# A helical minibinder against proteasome assembly chaperone 4

The binder covered a surface of Anthozoa proteasome assembly chaperone 4 built mainly from β-strands and their adjoining loops. Aromatic, aliphatic and methionine side chains were mixed there with polar ones. All structures and binding changes described here came from computation, and none was observed in an experiment.

Target sequence: MENERQSNGETALSINGKVPVPAECKFTLHTFSDTLLDQKVHFQILKMTDSLYVWIGTSPEMDALAVAMCTKYDPVPSVVNLIGSKADLSSTTLAQRLAKKTNKQCFVSYNIPTENMLLGLVEQRINQEIKEKPQLF

Starting binder, 76 residues: NLLKKKKKRAKRTHKKWVKLLKKNLKLSENGEEPTEELREEIREAGETFADDARKYIRRKKKEEEEGGGEGGEEDN

Here is the predicted structure of the unmutated complex.
């Protein structure tokens, strides 16, 4: 039988959750980098039980953290800023969007200065990674 | 106040976890993988923080539901 579970459409499966991923019980730590607007940006994606932690930065700093989670009461995920300035909405914005996209509780720590204007490119890059390696989200 | 205590704990456990994530970042910059020991430390600290964050978020939502938070003296 060649009906192997060659899980085609893995990106969609991860997002939609139709088929359980065998590694759902396992913690995964996915680290990668990319050059965005001539700046090297590092990403750490930690898949945990029913949640994701996403760290983004150009240096090993941790000045911001937001948490977003889907609720069954509201199509817009709830978001809370845990660390960082209320004036900087980068972490909260990204967390809310990722929680909606993944249907998971998402912790986002975005540590790139807003004047670098990278947030949109960072989000694009994360979405690409979700599409290419859905099992890691 | 209970909300303030939960926020403080979540911040503290997050800080411990961040130190471990920084170690992993340095390894990644060198093309290295974390040891199984470091990976397990990251997992444990991450789950601890996630639990603390959930408790804080739940308490915060409960106070909003009651319609009149105590007026925390959070930061501005």
């Amino acid at each position: 039988m060649e009906n192997e579970r060659q899980s085609n459409g893995e990106t969609a499966l991860s997002i939609n959750g139709k088929v359980p991923v065998p590694a759902e019980c396992k913690f995964t730590l996915h680290t990668f980098s990319d050059t965005l607007l001539d700046q090297k940006v590092h990403f750490q994606i930690l898949k945990m039980t029913d949640s994701l932690y996403v760290w983004i930065g150009t240096s090993p700093e941790m000045d911001a953290l937001a948490v977003a989670m889907c609720t069954k009461y509201d199509p817009v995920p709830s978001v809370v800023n845990l660390i960082g300035s209320k004036a900087d909405l980068s972490s909260t914005t990204l967390a809310q969007r990722l929680a909606k996209k993944t249907n998971k509780q998402c912790f986002v720590s975005y540590n790139i200065p807003t004047e670098n204007m990278l947030l949109g490119l960072v989000e694009q890059r994360i979405n690409q990674e979700i599409k290419e390696k859905p099992q890691l989200f | 106040n209970l909300l303030k205590k939960k926020k403080k704990r979540a911040k503290r456990t997050h800080k411990k976890w961040v130190k471990l994530l920084k170690k992993n970042l340095k390894l990644s910059e060198n093309g290295e993988e974390p040891t199984e020991e470091l990976r397990e430390e990251i997992r444990e600290a991450g789950e601890t923080f996630a639990d603390d964050a959930r408790k804080y978020i739940r308490r915060k939502k409960k106070e909003e539901e009651e319609g009149g938070g105590e007026g925390g003296e959070e930061d501005n």

The binder laid two helices across this surface. In the first, binder His14, Trp17 and Leu21 gathered around target Tyr53. The second ran from target Phe27 past Phe107 to Val80. Each variant carried one replacement and was compared with the template, the best design up to that point.

## 1. Lys22Pro

The binder received Lys22Pro, and the predicted outcome for binding was essentially no change. In the first helix, Lys22 had rested against target Pro60 and hydrogen-bonded to its backbone. Proline kept the nonpolar contact and lost the bond, which suggested that the bond contributed little. The starting design remained the template.

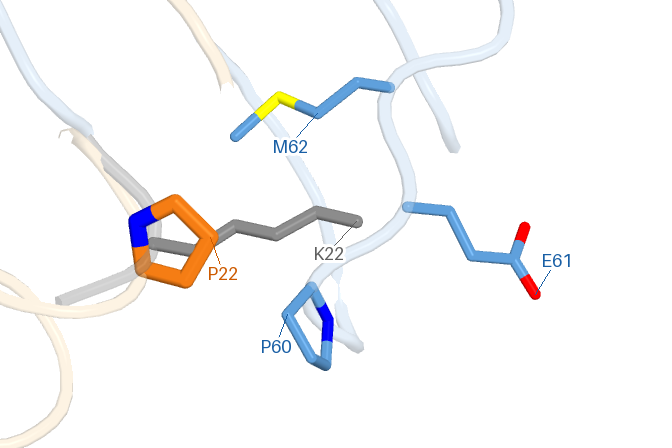
Lys22Pro near target Pro60, Glu61 and Met62, with the old side chain in gray, the new one in orange and target residues in blue. Only one of the repeated predictions is pictured each time, with dashes for its possible hydrogen bonds; the text counts only contacts that most of the models share.

## 2. Ala53Pro

Model output for Ala53Pro indicated severely impaired binding. Binder Ala53, within the second helix, had lain against target Phe107, and the variant had no reliably placed complex. Proline lacks the amide hydrogen that a helix needs for its backbone bonding, so it probably distorted the helix just where it crossed the target. The replacement was dropped.

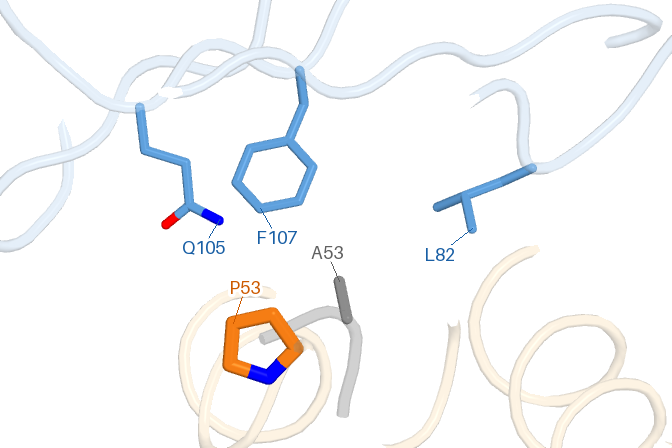
Ala53Pro laid onto the earlier design's pose, with target Leu82, Gln105 and Phe107.

## 3. Lys61Leu

The model estimated that Lys61Leu did not appreciably change binding. Lys61, late in the binder's second helix, had only grazed target Thr71 and Ser78. Leucine settled against Ser78, but a small polar residue presumably offered it little hydrophobic surface to bury. The template stayed as it was.

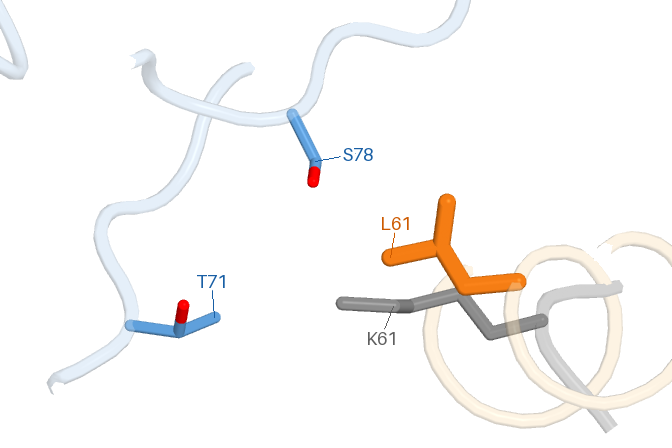
Lys61Leu beside target Thr71 and Ser78.

## 4. Lys7Gln

Predicted affinity for the Lys7Gln variant stayed about the same. Lys7, early in the binder's first helix, had brushed target Asn81 and Leu82, whereas glutamine made no lasting contact. Neither that faint touch nor the positive charge seemed to matter much, and the replacement was not kept.

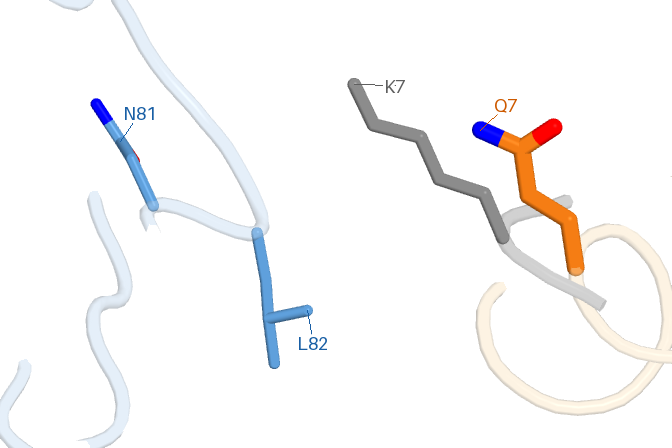
Lys7Gln near target Asn81 and Leu82.

## 5. Glu47Ala

Computed against the template, Glu47Ala was negative for binding. From the binder's second helix, Glu47 had formed a hydrogen bond with target Thr49, a loop residue. Alanine's methyl group could not supply that bond, and the variant's position on the target became uncertain. The glutamate, which was retained, may have helped fix the helix in place.

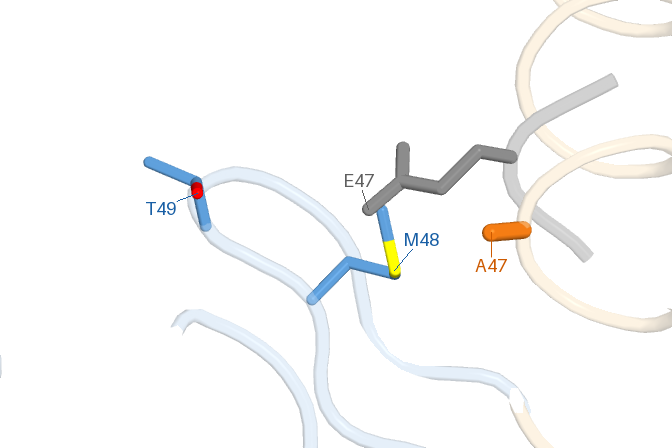
Glu47Ala with target Met48 and Thr49.

## 6. Lys11Tyr

With Lys11Tyr introduced into the binder, the expected outcome for binding was no real change. Lys11 in the first helix had leaned on target Ile83, while the tyrosine found no steady partner despite its large ring. The original contact appeared dispensable, and the template was unchanged.

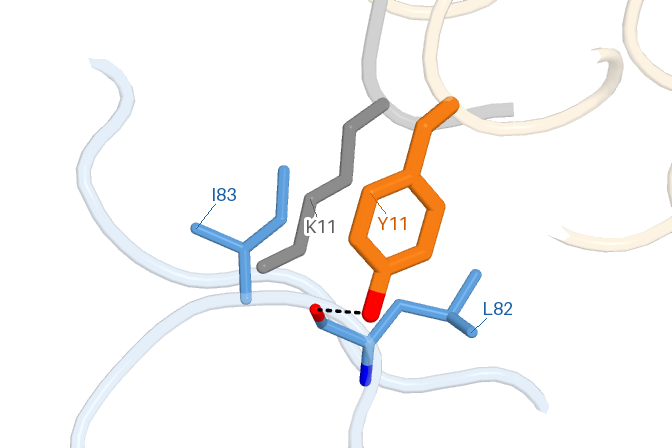
Lys11Tyr near target Leu82 and Ile83.

## 7. Arg54Ser

Model output for Arg54Ser showed largely unaltered binding. Arg54 in the binder's second helix had hydrogen-bonded to target Gln105, and serine did so too. Elsewhere, binder Lys61 came against target Thr71, and binder Lys11 left target Ile83. A small hydroxyl group was apparently an adequate partner for Gln105, but it offered no advantage and was not adopted.

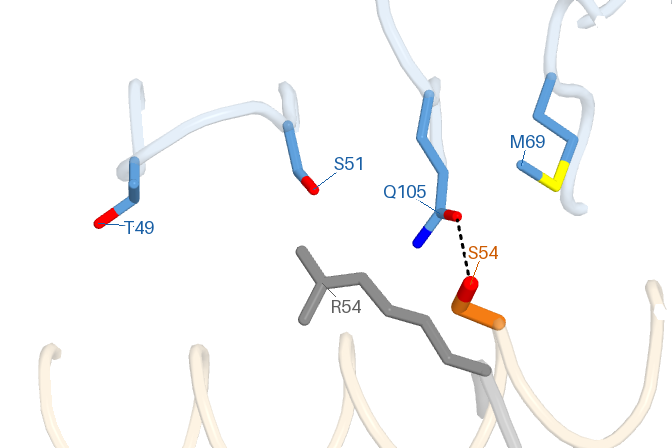
Arg54Ser among target Thr49, Ser51, Met69 and Gln105.

## 8. Pro34Phe

The model estimated that Pro34Phe diminished binding. Pro34 sat in the loop joining the binder's helices and made only glancing contact with target Leu29. With phenylalanine, no dependable pose emerged. So faint a contact hardly explained the decline, and a plausible reading was that proline's rigid ring helped shape the loop. Proline was kept.

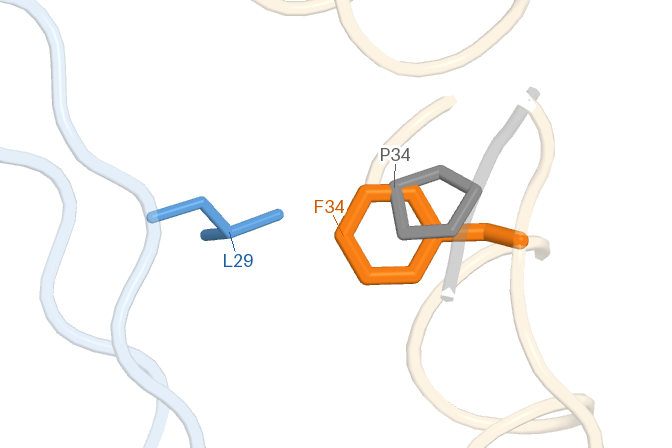
Pro34Phe beside target Leu29.

## 9. Lys7Arg

Predicted affinity for the Lys7Arg variant held roughly level. Where the binder's lysine had skimmed target Asn81 and Leu82, arginine skimmed only Leu82. Together with the glutamine variant, this suggested a peripheral position that was indifferent to the choice among long polar side chains. Lys7 stayed in the template.

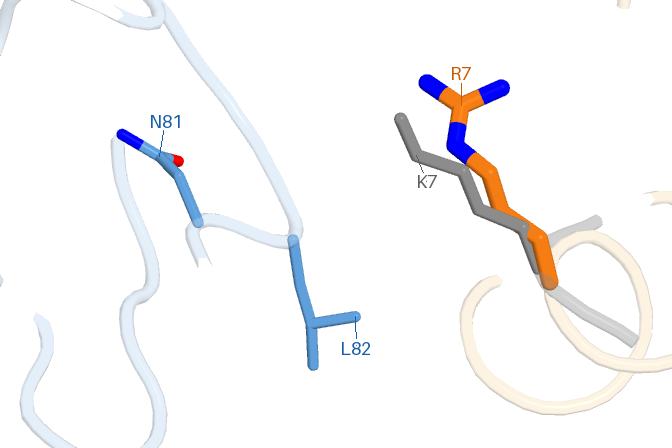
Lys7Arg near target Asn81 and Leu82.

## 10. Asn76Asp

In the computed comparison with the template, Asn76Asp was flat for binding. This was the last residue of the binder's tail, and neither the amide nor the acid held any steady contact with the target. Far from it, binder Glu47 gained contact with target Met48 and binder Asn24 lost contact with target Leu29, with no evident net effect. The replacement was not carried forward.

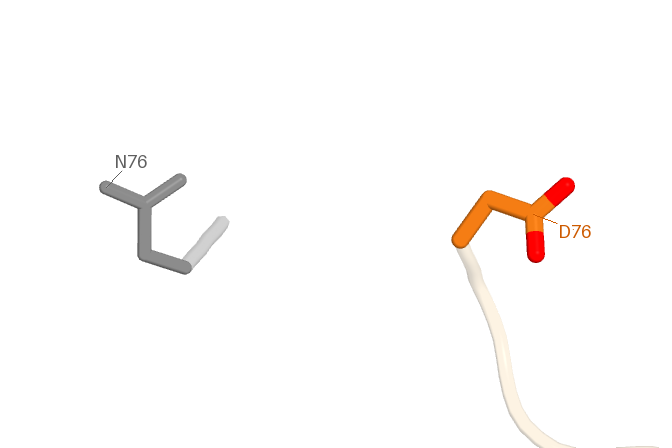
Asn76Asp with the old binder laid onto the new pose and no target residue close enough to be drawn.

## 11. Ala53Ile

The binder was given Ala53Ile, and the predicted outcome for binding was a large improvement. Like alanine, isoleucine lay against target Phe107, but its larger hydrocarbon side chain probably filled the space beside the ring more fully. Unlike proline, it also left helical hydrogen bonding intact.

The pose shifted as well. Binder Trp17 reached target Phe107, binder Val18 met target Ile83, and binder His14 traded target Met62 and Leu65 for Leu82. Binder Lys11 lost its contact with Ile83. Some of the gain may therefore have come from reseating the first helix. This variant became the template.

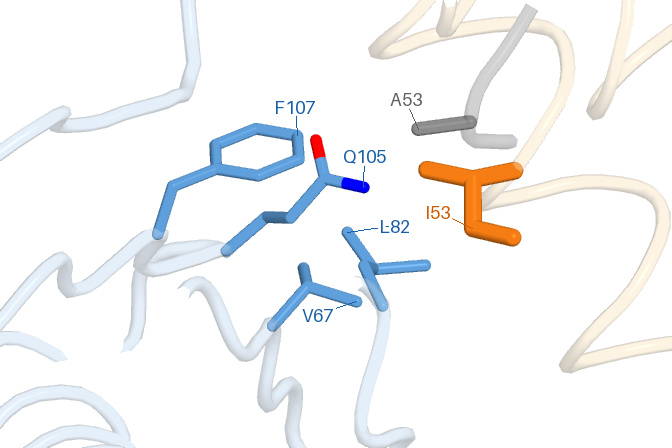
Ala53Ile among target Val67, Leu82, Gln105 and Phe107.

## 12. Glu47Trp

Model output for Glu47Trp pointed to greatly impaired binding. In the new template, binder Glu47 lay against target Met48 and Thr49 and hydrogen-bonded to both the side chain and the backbone of Thr49. The tryptophan variant could not be placed with confidence. An indole cannot mimic a carboxylate's acceptor oxygens, and its bulk may have added to the problem. The replacement was rejected.

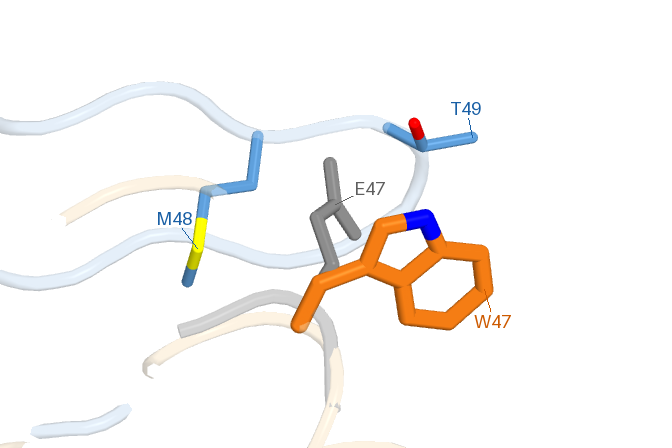
Glu47Trp laid onto the earlier design's pose, with target Met48 and Thr49.

## 13. Arg43Glu

The model estimated that Arg43Glu sharply diminished binding. Arg43 in the binder's second helix had rested on target Phe27, and glutamate still touched that ring. Binder Ile42 also gained contact with Phe27, while binder Leu25 lost target Met62.

These contacts did not clearly account for so large a decline. One possibility was that arginine's flat, positive guanidinium group suited the electron-rich aromatic face much better than a carboxylate did. Arg43 was retained.

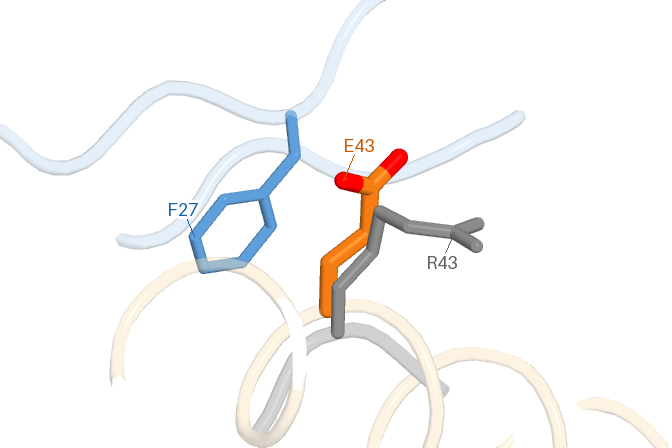
Arg43Glu beside target Phe27.

## 14. Glu47Leu

Predicted affinity for the Glu47Leu variant went down steeply. Leucine touched target Phe27 and Met48 but gave up the glutamate's hydrogen bonds to Thr49. The pose moved: binder Trp17 lost target Met48 and Phe107, binder His14 exchanged target Leu82 for Leu65, and binder Lys7 and Lys11 came against Leu82.

Small, aromatic and aliphatic replacements had now all fared worse than glutamate, which pointed to the polar link with Thr49 as the feature they lacked. The template kept Glu47.

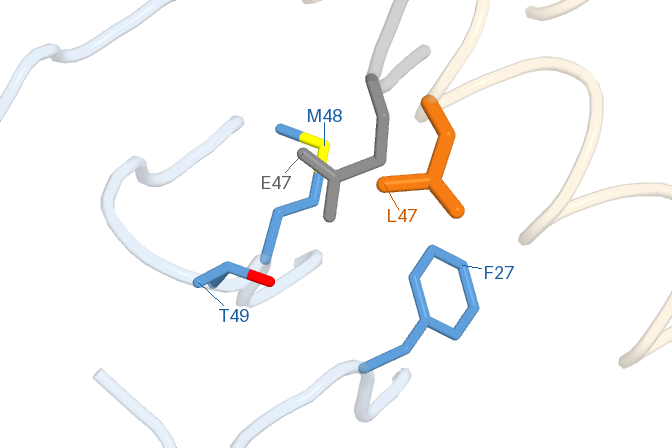
Glu47Leu with target Phe27, Met48 and Thr49.

## 15. Trp17Tyr

Computed against the template, Trp17Tyr was strongly negative for binding. From the binder's first helix, Trp17 had spanned target Met48, Tyr53 and Phe107. Tyrosine kept Tyr53 and picked up Leu46 but reached neither Met48 nor Phe107.

In the shifted pose, binder His14 left target Leu82 and Ile83 for Met62 and Tyr53, hydrogen-bonding to the latter, and binder Val18 lost target Ile83. The broader indole seemed necessary to bridge this hydrophobic patch, and the new hydrogen bond did not compensate. Tryptophan stayed.

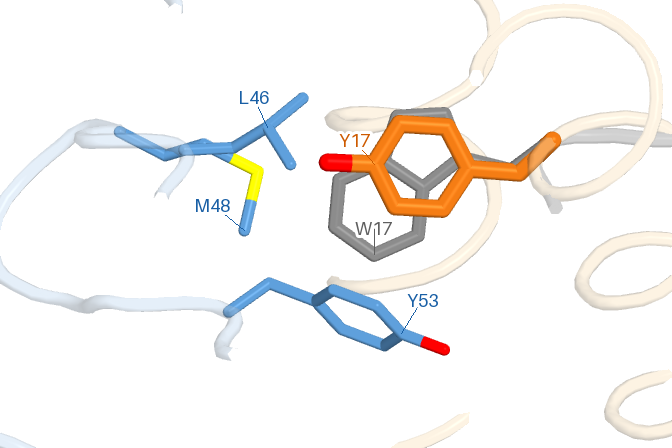
Trp17Tyr with the old binder laid onto the new pose, showing target Leu46, Met48 and Tyr53.

## 16. Glu29Gln

The replacement Glu29Gln was made in the binder, and the modelled outcome for binding was a large improvement. At the end of the first helix, both glutamate and glutamine lay against target Pro60. The new contact appeared elsewhere, between binder Arg39 and target Phe27.

The local contacts left the size of the gain unexplained. Pro60 is followed by Glu61 in the target, so a neutral amide may have relieved charge repulsion or been easier to shield from water. This variant became the template.

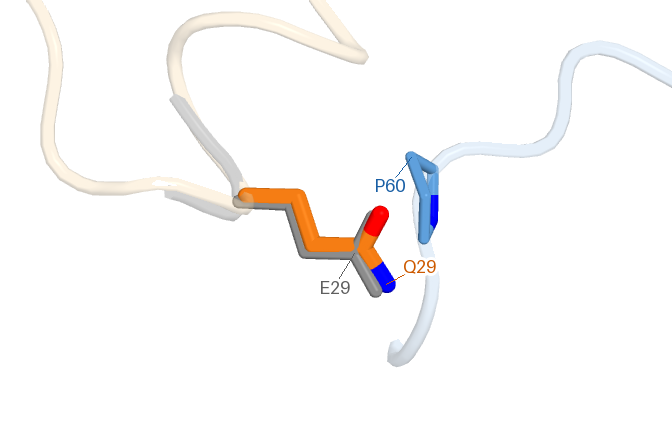
Glu29Gln beside target Pro60.

## 17. Pro34Val

Model output for Pro34Val indicated impaired binding. In this template, the binder's loop proline rested against target Leu29, whereas valine made no stable contact. Since phenylalanine had also done worse, hydrophobicity alone seemed insufficient. Proline probably held the loop in a shape that suited the interface, and it was retained.

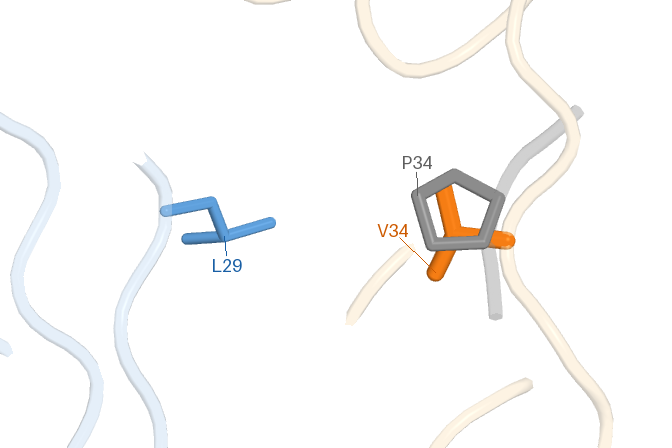
Pro34Val beside target Leu29.

## The resulting design

The best design carried Glu29Gln/Ala53Ile. It was predicted to bind far better than the starting design, and its interface was modelled with confidence.

Final binder: NLLKKKKKRAKRTHKKWVKLLKKNLKLSQNGEEPTEELREEIREAGETFADDIRKYIRRKKKEEEEGGGEGGEEDN

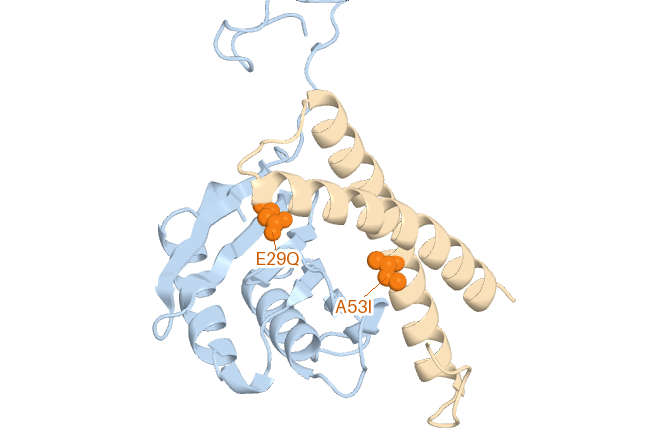
The final complex, with the target in pale blue, the binder in pale orange and the side chains that differ from the start as orange spheres.

## What the target wants from a binder

The predictions favored broad nonpolar coverage of the strands around target Met48, Tyr53 and Phe107. Binder position 17 did best with tryptophan, which spanned all three, and position 53 with isoleucine against Phe107. Binder Phe49, Val18, Leu21, Leu25 and Ile57 extended the hydrophobic contact in the final model, although none was varied.

Around that core, the predictions favored glutamate at binder position 47 to hydrogen-bond with target Thr49, arginine at 43 against target Phe27, neutral glutamine at 29 beside target Pro60, and proline at 34 next to target Leu29. Binder positions 7, 11, 22, 54, 61 and 76 tolerated the replacements tried, but only the starting design was tested there. In the final model, binder Lys61 formed a salt bridge with target Asp74 and binder Arg54 a hydrogen bond with target Ser51, so that freedom may not have carried over.

The changes to avoid, according to the predictions, were proline at binder position 53, the smaller tyrosine ring at 17, an acidic side chain at 29 or 43, and hydrophobic substitutes for Glu47 or Pro34.